Antibody substitutions at the surface of a bacterial YlxR family protein

The starting design is an antibody Fv whose heavy chain (HC) and light chain (LC) sit on neighboring patches of a bacterial YlxR family protein. Every structure and binding change here is a computer prediction, not a measurement.

Target: MAKARRTPVRTCVACRQEAGKGELIRLVRTRDGAVTLDRTGRASGRGAYVHADGACLEVARKKRSIERALRAGMPPELWSEIGA

Starting design: VH: EVQLVESGGGLVQPGGSLRLSCAASGFTFGYDFFHWVRQAPGKGLEWVARINPEGGGTRYADSVKGRFTISADTSKNTAYLQMNSLRAEDTAVYYCSRADLLRGDILEVWGQGTLVTVSS VL: DIQMTQSPSSLSASVGDRVTITCRASQDISHYLAWYQQKPGKAPKLLIYSASTLQSGVPSRFSGSRSGTDFTLTISSLQPEDFATYYCQQRYSREYTFGQGTKVEIK

Predicted complex (target, then binder):
């Protein structure tokens, strides 16, 4: 009976602020242990969310925020792919 | 190739409203952001608003908060800017731009612009 | 709030000249800066992103560099089609601030 009322909120792993899901990019660890960009928001697996702005990307890179959240390594080329 | 065409500009009195449209054509992923950027006559570029059509996340420049609303209709491949309580300083060419999520929201594709004139 | 201050506001140069435009950020923005070209009556066109990465299809006479909070757009040999106004834009914060622009006129 009850449905989700509006855009789900998620927490940015870099700035730790809540934001609507549409403001954040999602990185996902797949069953194979690889970290990839989840272009649809529907990929199976553990997800980590980060703002696309440079400030949050720099924090995430320097503090390894995505790696800690996913317990997996970020491929170096993935940073370039997401504009960091 | 992706093309953006803005429409809906025109002459409006102060305090009035207009709705701008940005129609995308060509193949488009649903993960790109739409932006509105404006340019007053003889002046520089000013970012106005952004939306991610997937999930509807929005941001606004302080100069337009509470007066402008950005929205998108993915079924029509179109973004909108609802402009209310218009002021003379809102007079500008309004550009729509589509940003590549993969390169950190870079304004890669631009429309031709639509002129909004706010005058008595 | 991050301010982007461009200099000069305008310049005149001859075909073949090396032209340099500077953009200074009011705080550290790392490499999150883009350069745009705008010709009269046209929409802006992306030239460079991430401070120094040339957008596909942009002539190699354009280049970008960074030294701290100072960013430079260089045109190594100015061509007649480079008459335009150039804008920098920071992409570090969620405000997407533009510089005020630099107009390049060709004699």
């Amino acid at each position: 009976m009850a449905k989700a009322r509006r855009t789900p909120v998620r927490t940015c792993v870099a700035c730790r602020q809540e934001a609507g899901k549409g403001e954040l990019i999602r990185l996902v660890r797949t069953r194979d242990g690889a970290v990839t960009l989840d272009r649809t928001g529907r990929a199976s697996g553990r997800g980590a969310y980060v703002h696309a702005d440079g400030a949050c990307l720099e924090v995430a890179r320097k503090k390894r925020s995505i790696e800690r959240a996913l317990r997996a390594g970020m491929p170096p080329e993935l940073w370039s792919e997401i504009g960091a | 190739e992706v093309q953006l065409v803005e429409s809906g500009g025109g002459l409006v009195q102060p305090g009035g409203s207009l709705r701008l449209s940005c129609a995308a054509s060509g193949f488009t992923f649903g993960y790109d952001f739409f932006h509105w950027v404006r340019q007053a006559p003889g002046k520089g570029l000013e970012w106005v608003a952004r939306i991610n059509p997937e999930g509807g996340g929005t941001r606004y420049a302080d100069s337009v908060k509470g007066r402008f609303t950005i929205s998108a209709d993915t079924s029509k491949n179109t973004a909108y800017l609802q402009m209310n309580s218009l002021r003379a300083e809102d007079t500008a060419v309004y550009y729509c731009s589509r940003a590549d999520l993969l390169r950190g929201d870079i304004l890669e594709v631009w429309g031709q612009g639509t002129l909004v004139t706010v005058s008595s | 709030d991050i301010q982007m201050t461009q200099s000069p506001s305008s310049l005149s140069a001859s075909v073949g000249d090396r032209v340099t435009i500077t953009c200074r950020a009011s705080q550290d923005i790392s490499h999150y800066l883009a350069w745009y070209q705008q010709k009269p009556g046209k929409a802006p066109k992306l030239l460079i992103y991430s401070a120094s990465t040339l957008q596909s299809g942009v002539p190699s006479r354009f280049s970008g560099s960074r030294s701290g909070t100072d960013f430079t757009l260089t045109i190594s040999s100015l061509q007649p089609e480079d008459f335009a106004t150039y804008y920098c834009q920071q992409r570090y914060s969620r405000e997407y601030t533009f510089g005020q622009g630099t107009k390049v006129e060709i004699k």

Numbering runs sequentially along each chain, and residues without HC or LC belong to the target. The HC loops rest against Gly22, Ile25, Leu37 and Arg39, while the LC loops cover Asp53 and the helix from Gly54 to Glu58. Each design is compared with the reference, the best so far.

Design 1 makes the substitutions HC G30P, HC Y31F and LC Y92F. HC Gly30 has no stable contact, HC Tyr31 lies against Arg39, and LC Tyr92 holds Gly54 and Ala55 through packing and backbone hydrogen bonds. True or false: relative to the reference, these changes would favor predicted binding.

Result: True, strongly, and this becomes the reference. HC Phe31 settles against Gly22 and Thr40, HC Pro30 grazes Arg39, and HC Arg50 gains a salt bridge to Glu23. LC Phe92 keeps the same contacts, suggesting they need no hydroxyl.

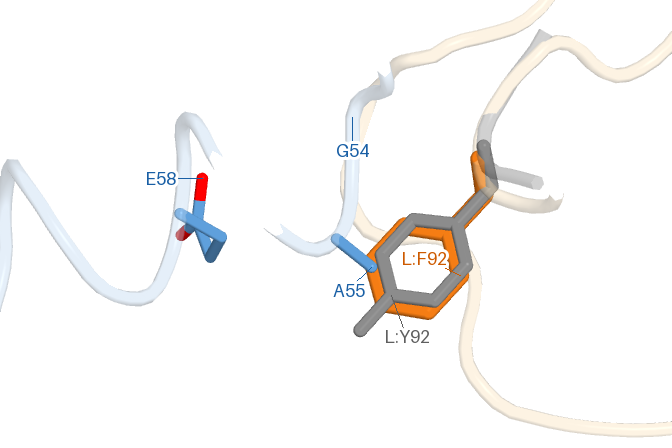
LC Y92F beside Gly54, Ala55 and Glu58, with the old side chain gray, the new one orange and the target blue. In every panel, a dashed line is a polar contact in that particular model; only those that persist from model to model count as bonds in the text.

Design 2 tries HC F31Y, R103K and E108D. HC Phe31 packs against Gly22 and Thr40, HC Arg103 skims Glu81 to Gly83, and HC Glu108 has no lasting contact. Do these improve predicted binding, or are they a liability?

Result: They are a large liability. HC Tyr31 trades Gly22 for Arg39, and HC Asn52 loses its hydrogen bond to Glu23. The other substitutions preserve charge and contacts, so the added hydroxyl is the likeliest cause.

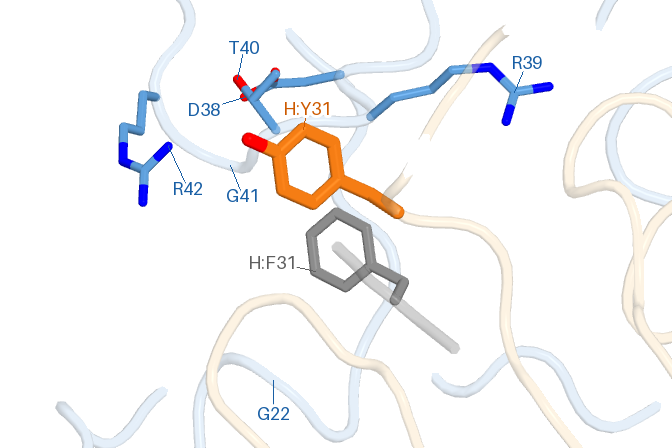
HC F31Y near Gly22, Arg39 and Thr40.

Design 3 combines HC F31A with LC Y32N and R91I. HC Phe31 meets Gly22 and Thr40, LC Tyr32 covers the helix and hydrogen-bonds to Glu58 and Arg61, and LC Arg91 bonds to the Ala52, Gly54 and Gly83 backbone. True or false: the binder is no longer predicted to bind as well as the reference.

Result: True, by a wide margin. The model finds no reliable placement, perhaps because both chains lose aromatic packing at once.

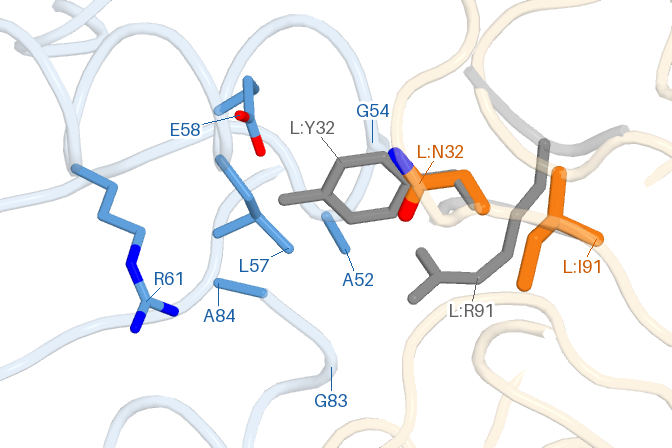
LC Y32N and R91I with Ala52, Gly54, Glu58 and Gly83.

Design 4 introduces HC N52W, G55R and L102S. HC Asn52 hydrogen-bonds to Gly22 and Glu23, HC Gly55 brushes Thr7, and HC Leu102 contacts Ile25, Leu37 and Arg39. True or false: these would favor modelled binding.

Result: True, and all are kept. The binder shifts, placing HC Trp52 across Glu23, Leu24 and Ile25 and HC Ser102 against Glu81. HC Arg55 hydrogen-bonds to the Lys21 and Leu24 backbone. A broad ring and a long hydrogen-bond donor plausibly suit this mix of nonpolar surface and exposed carbonyls.

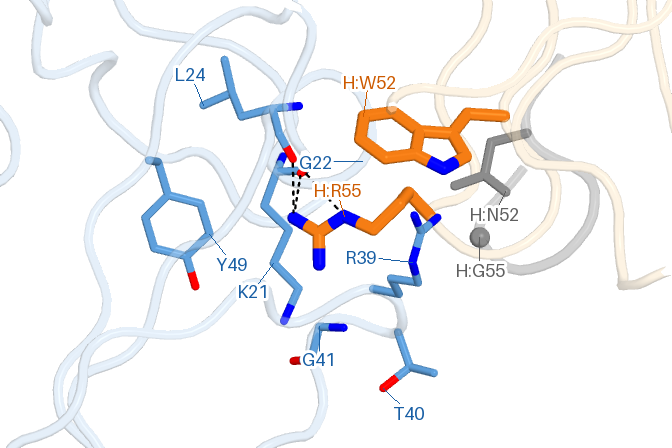
HC G55R and N52W near Lys21, Gly22 and Leu24, with the old binder overlaid on the new pose.

Design 5 carries HC F29D, HC E54S and LC Y96W. HC Phe29 has no stable contact, HC Glu54 grazes Arg39, Thr40 and Arg42, and LC Tyr96 skims Asp53. Do these help predicted binding or hinder it?

Result: Neither; they are about neutral, and the reference stays. HC Ser54 bonds to the Arg39 backbone without evident net benefit, while the other new residues make no lasting contact.

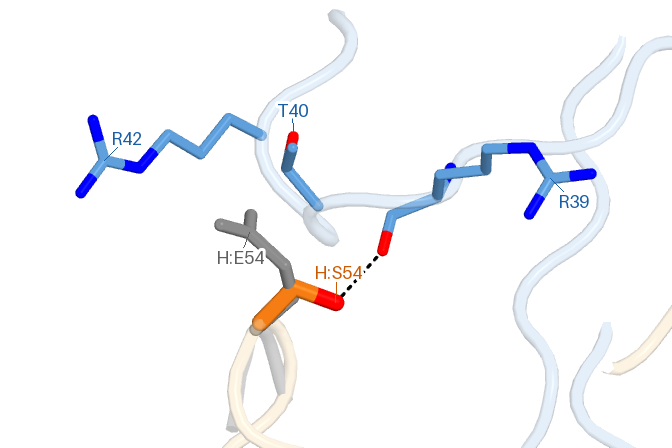
HC E54S beside Arg39, Thr40 and Arg42.

Design 6 repeats HC F29D and E54S, adding LC Y32R and R91N. LC Tyr32 touches Gly54, Glu58 and Ala84, and LC Arg91 bonds to the Ala52, Gly54 and Gly83 backbone. True or false: predicted binding now falls short of the reference.

Result: False; it improves, and all the substitutions carry forward. LC Arg32 forms a salt bridge with Glu58 and takes over the Gly83 bond, while LC Asn91 only brushes Gly54. HC Arg50 and HC Trp52 reach Ala52, and HC Arg55 reaches Thr40. Given design 5, the LC pair probably drives the gain, perhaps by setting a positive charge beside Glu58.

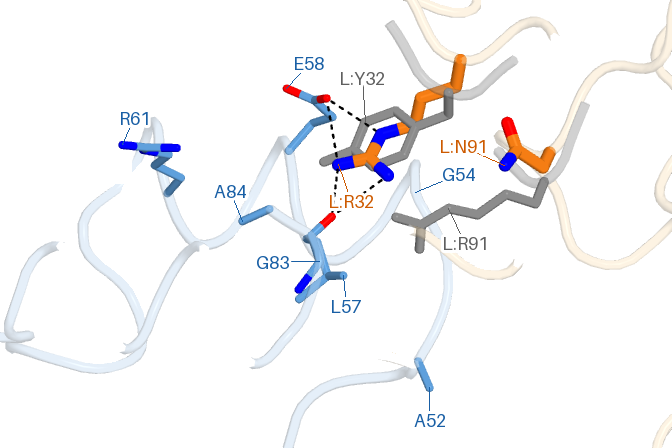
LC Y32R and R91N around Ala52, Gly54, Glu58 and Gly83.

Design 7 makes HC R55G, LC R32Y and LC F92Y. HC Arg55 bonds to the Lys21, Leu24 and Thr40 backbone, LC Arg32 pairs with Glu58, and LC Phe92 holds Gly54 and Ala55. True or false: these would favor computed binding.

Result: False; they strongly disfavor it. HC Gly55 has no side chain to make those bonds, and LC Tyr32 offers Glu58 only an uncharged partner. Both losses could matter, whereas contacts at LC 92 persist.

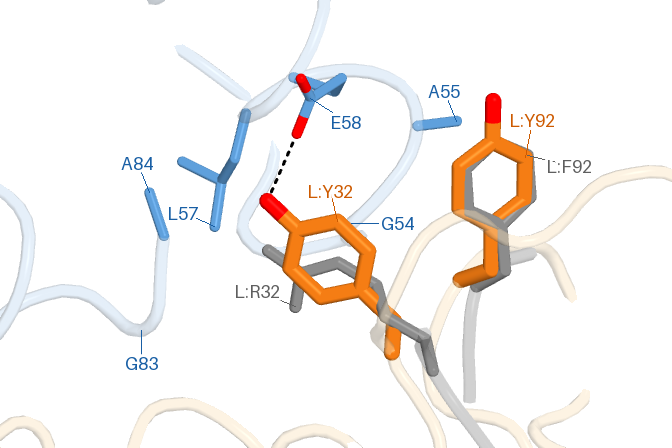
LC R32Y and F92Y beside Gly54, Ala55 and Glu58.

Design 8 tries HC W52V, HC G104T and LC S30D. HC Trp52 spans Glu23 to Ile25 and Ala52, HC Gly104 grazes Gly83, and LC Ser30 hydrogen-bonds to Glu58. Is this a predicted improvement or a liability?

Result: It is a large liability. HC Thr104 packs against Gly83, but HC Val52 merely skims Gly22, and LC Asp30 puts negative charge beside Glu58. Lost packing and repulsion probably both contribute.

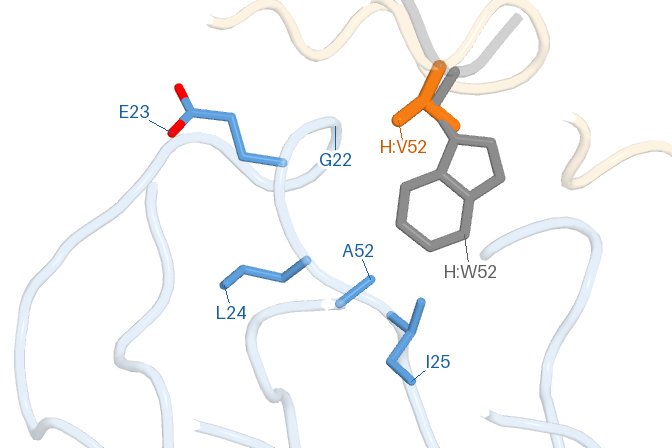
HC W52V near Glu23, Leu24, Ile25 and Ala52.

Design 9 combines HC D32E, R55Q, G57Q and R59Y. HC Asp32 brushes Arg39, HC Arg55 grips the Lys21, Leu24 and Thr40 backbone, HC Gly57 bonds to Gly22, and HC Arg59 engages Ala52 and Asp53. True or false: the binder is no longer expected to match the reference.

Result: True; it falls far behind. HC Gln57 and HC Tyr59 bond to the Glu23 backbone, but HC Gln55 makes only glancing contact and the HC 59 salt bridge to Asp53 disappears. The new bonds apparently cannot replace what the arginines supplied.

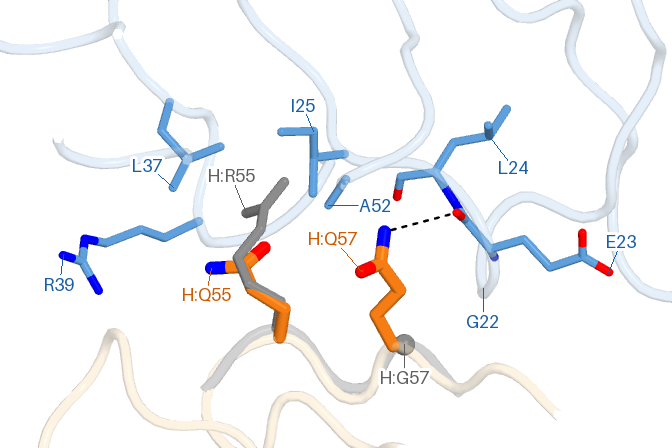
HC R55Q and G57Q near Gly22, Glu23 and Arg39, with the old binder overlaid on the new pose.

Design 10 introduces HC R55I, HC G57N and LC H31R. HC Arg55 and HC Gly57 bond to the backbone around Gly22, and LC His31 grazes Glu58. True or false: these would favor predicted binding.

Result: False; they disfavor it sharply. HC Asn57 bonds to the backbone from Gly22 to Leu24, but HC Ile55 only packs against Arg39, and LC Arg31 finds no partner. HC Trp52 loses much of its packing, suggesting that it depends on its loop neighbors.

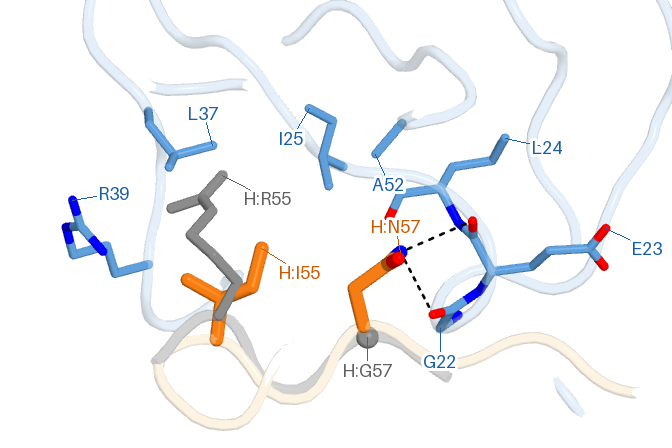
HC R55I and G57N near Gly22, Leu24 and Arg39, with the old binder overlaid on the new pose.

Design 11 carries HC R55L, HC G57A and LC Y96H. The HC residues make the same backbone bonds around Gly22, and LC Tyr96 skims Ala52. Do these improve modelled binding, or are they a liability?

Result: They are a serious liability. HC Ala57 swaps the Gly22 bond for packing against Glu23, and LC His96 makes no stable contact. HC Leu55 sits loosely, and its inability to donate side-chain hydrogen bonds probably contributes.

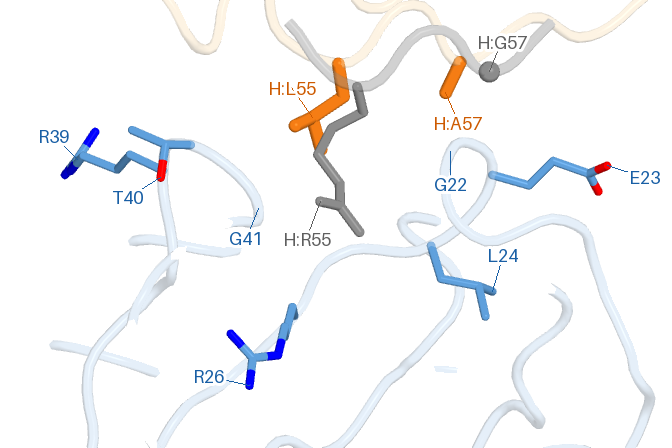
HC R55L and G57A beside Gly22, Glu23, Leu24 and Thr40.

Design 12 restores the starting LC through R32Y, N91R and F92Y. LC Arg32 pairs with Glu58, LC Asn91 brushes Gly54, and LC Phe92 holds Gly54 and Ala55. True or false: predicted binding drops below the reference.

Result: True. LC Arg91 regains bonds to Ala52 and Gly54, but the Glu58 salt bridge goes, and HC Arg50 and HC Trp52 release Ala52. The loss is milder than in design 7, consistent with the value of keeping HC Arg55.

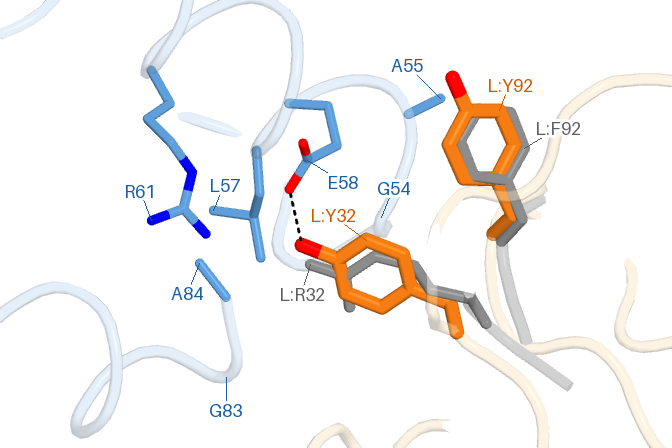
LC R32Y and F92Y with Gly54, Ala55, Glu58 and Ala84.

Design 13 makes HC S54T and R55I with LC S30R and Y96E. HC Ser54 and HC Arg55 bond to the backbone at Arg39 and Thr40, among other contacts, LC Ser30 bonds to Glu58, and LC Tyr96 grazes Ala52. True or false: these would favor computed binding.

Result: False; they heavily disfavor it. LC Arg30 gains a salt bridge to Glu58, but both HC positions lose their hydrogen bonds and HC Trp52 loosens, which probably outweighs it.

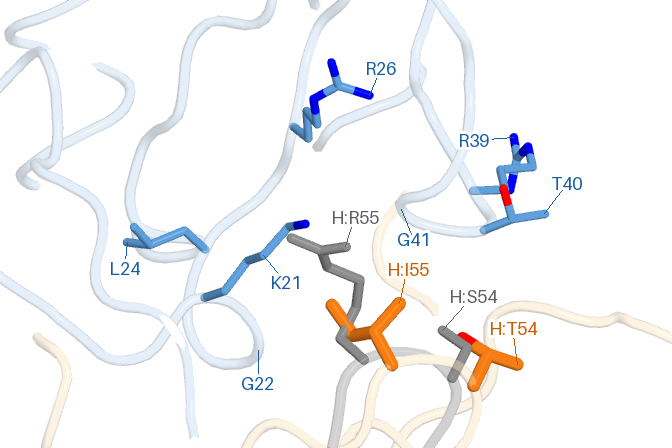
HC R55I and S54T near Lys21, Leu24, Arg39 and Thr40.

Design 14 tries HC R55I, G57H and R59V. The original residues bond to the backbone around Gly22, Thr40 and Ala52, and HC Arg59 also pairs with Asp53. Is this a predicted gain or a liability?

Result: It is a major liability. The binder shifts, HC Ile55 packs against Ile25 and Arg39, HC His57 retains a Gly22 bond, and HC Val59 loses contact. Nonpolar packing seems a poor exchange for the arginines' polar interactions.

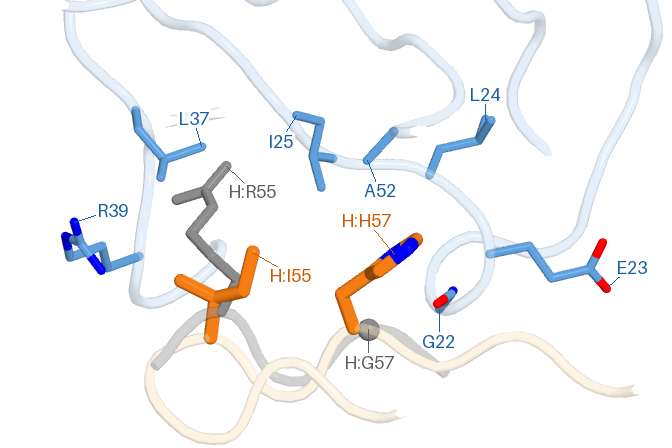
HC R55I and G57H near Gly22, Ile25 and Arg39, with the old binder overlaid on the new pose.

Design 15 combines HC R55N, S102G and G104I. HC Arg55 links Lys21, Leu24 and Thr40, HC Ser102 rests against Glu81, and HC Gly104 skims Gly83. True or false: the binder is no longer predicted to bind as well as the reference.

Result: True, by a large margin. HC Asn55 keeps the Lys21 and Leu24 bonds but misses Thr40. HC Gly102 and HC Ile104 bond to the Glu81 backbone, while HC Leu101 leaves Ile25. These mixed changes do not readily explain so large a drop.

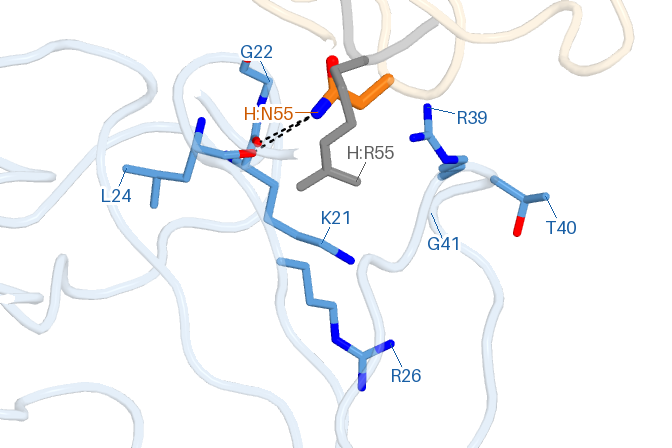
HC R55N beside Lys21, Gly22, Leu24 and Thr40.

The best is design 6, predicted to bind far better than the start. It carries HC F29D, G30P, Y31F, N52W, E54S, G55R and L102S, plus LC Y32R, R91N and Y92F.

Final design: VH: EVQLVESGGGLVQPGGSLRLSCAASGFTDPFDFFHWVRQAPGKGLEWVARIWPSRGGTRYADSVKGRFTISADTSKNTAYLQMNSLRAEDTAVYYCSRADLSRGDILEVWGQGTLVTVSS VL: DIQMTQSPSSLSASVGDRVTITCRASQDISHRLAWYQQKPGKAPKLLIYSASTLQSGVPSRFSGSRSGTDFTLTISSLQPEDFATYYCQQNFSREYTFGQGTKVEIK

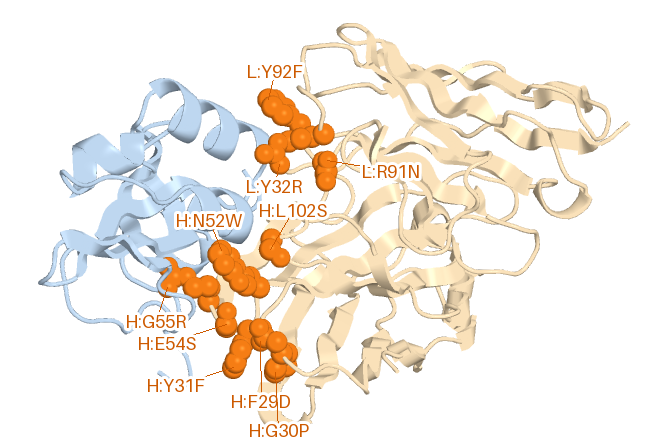
The final complex, with the target pale blue, the binder pale orange and side chains that differ from the start as orange spheres.

Although no substitution is tested alone, the predictions favor a large aromatic at HC 52 over Glu23 to Ile25, arginine at HC 55 for the Lys21, Leu24 and Thr40 backbone, and glycine at HC 57 beside Gly22. They favor positive partners for the acidic residues, with HC Arg59 and LC Arg94 at Asp53 and LC Arg32 at Glu58. Nonpolar packing from HC Leu101 against Ile25 and Ile82, and from LC Phe92 against Gly54 and Ala55, completes the interface. They argue against shrinking HC Trp52, replacing HC Arg55, returning tyrosine to HC 31, or placing negative charge beside Glu58.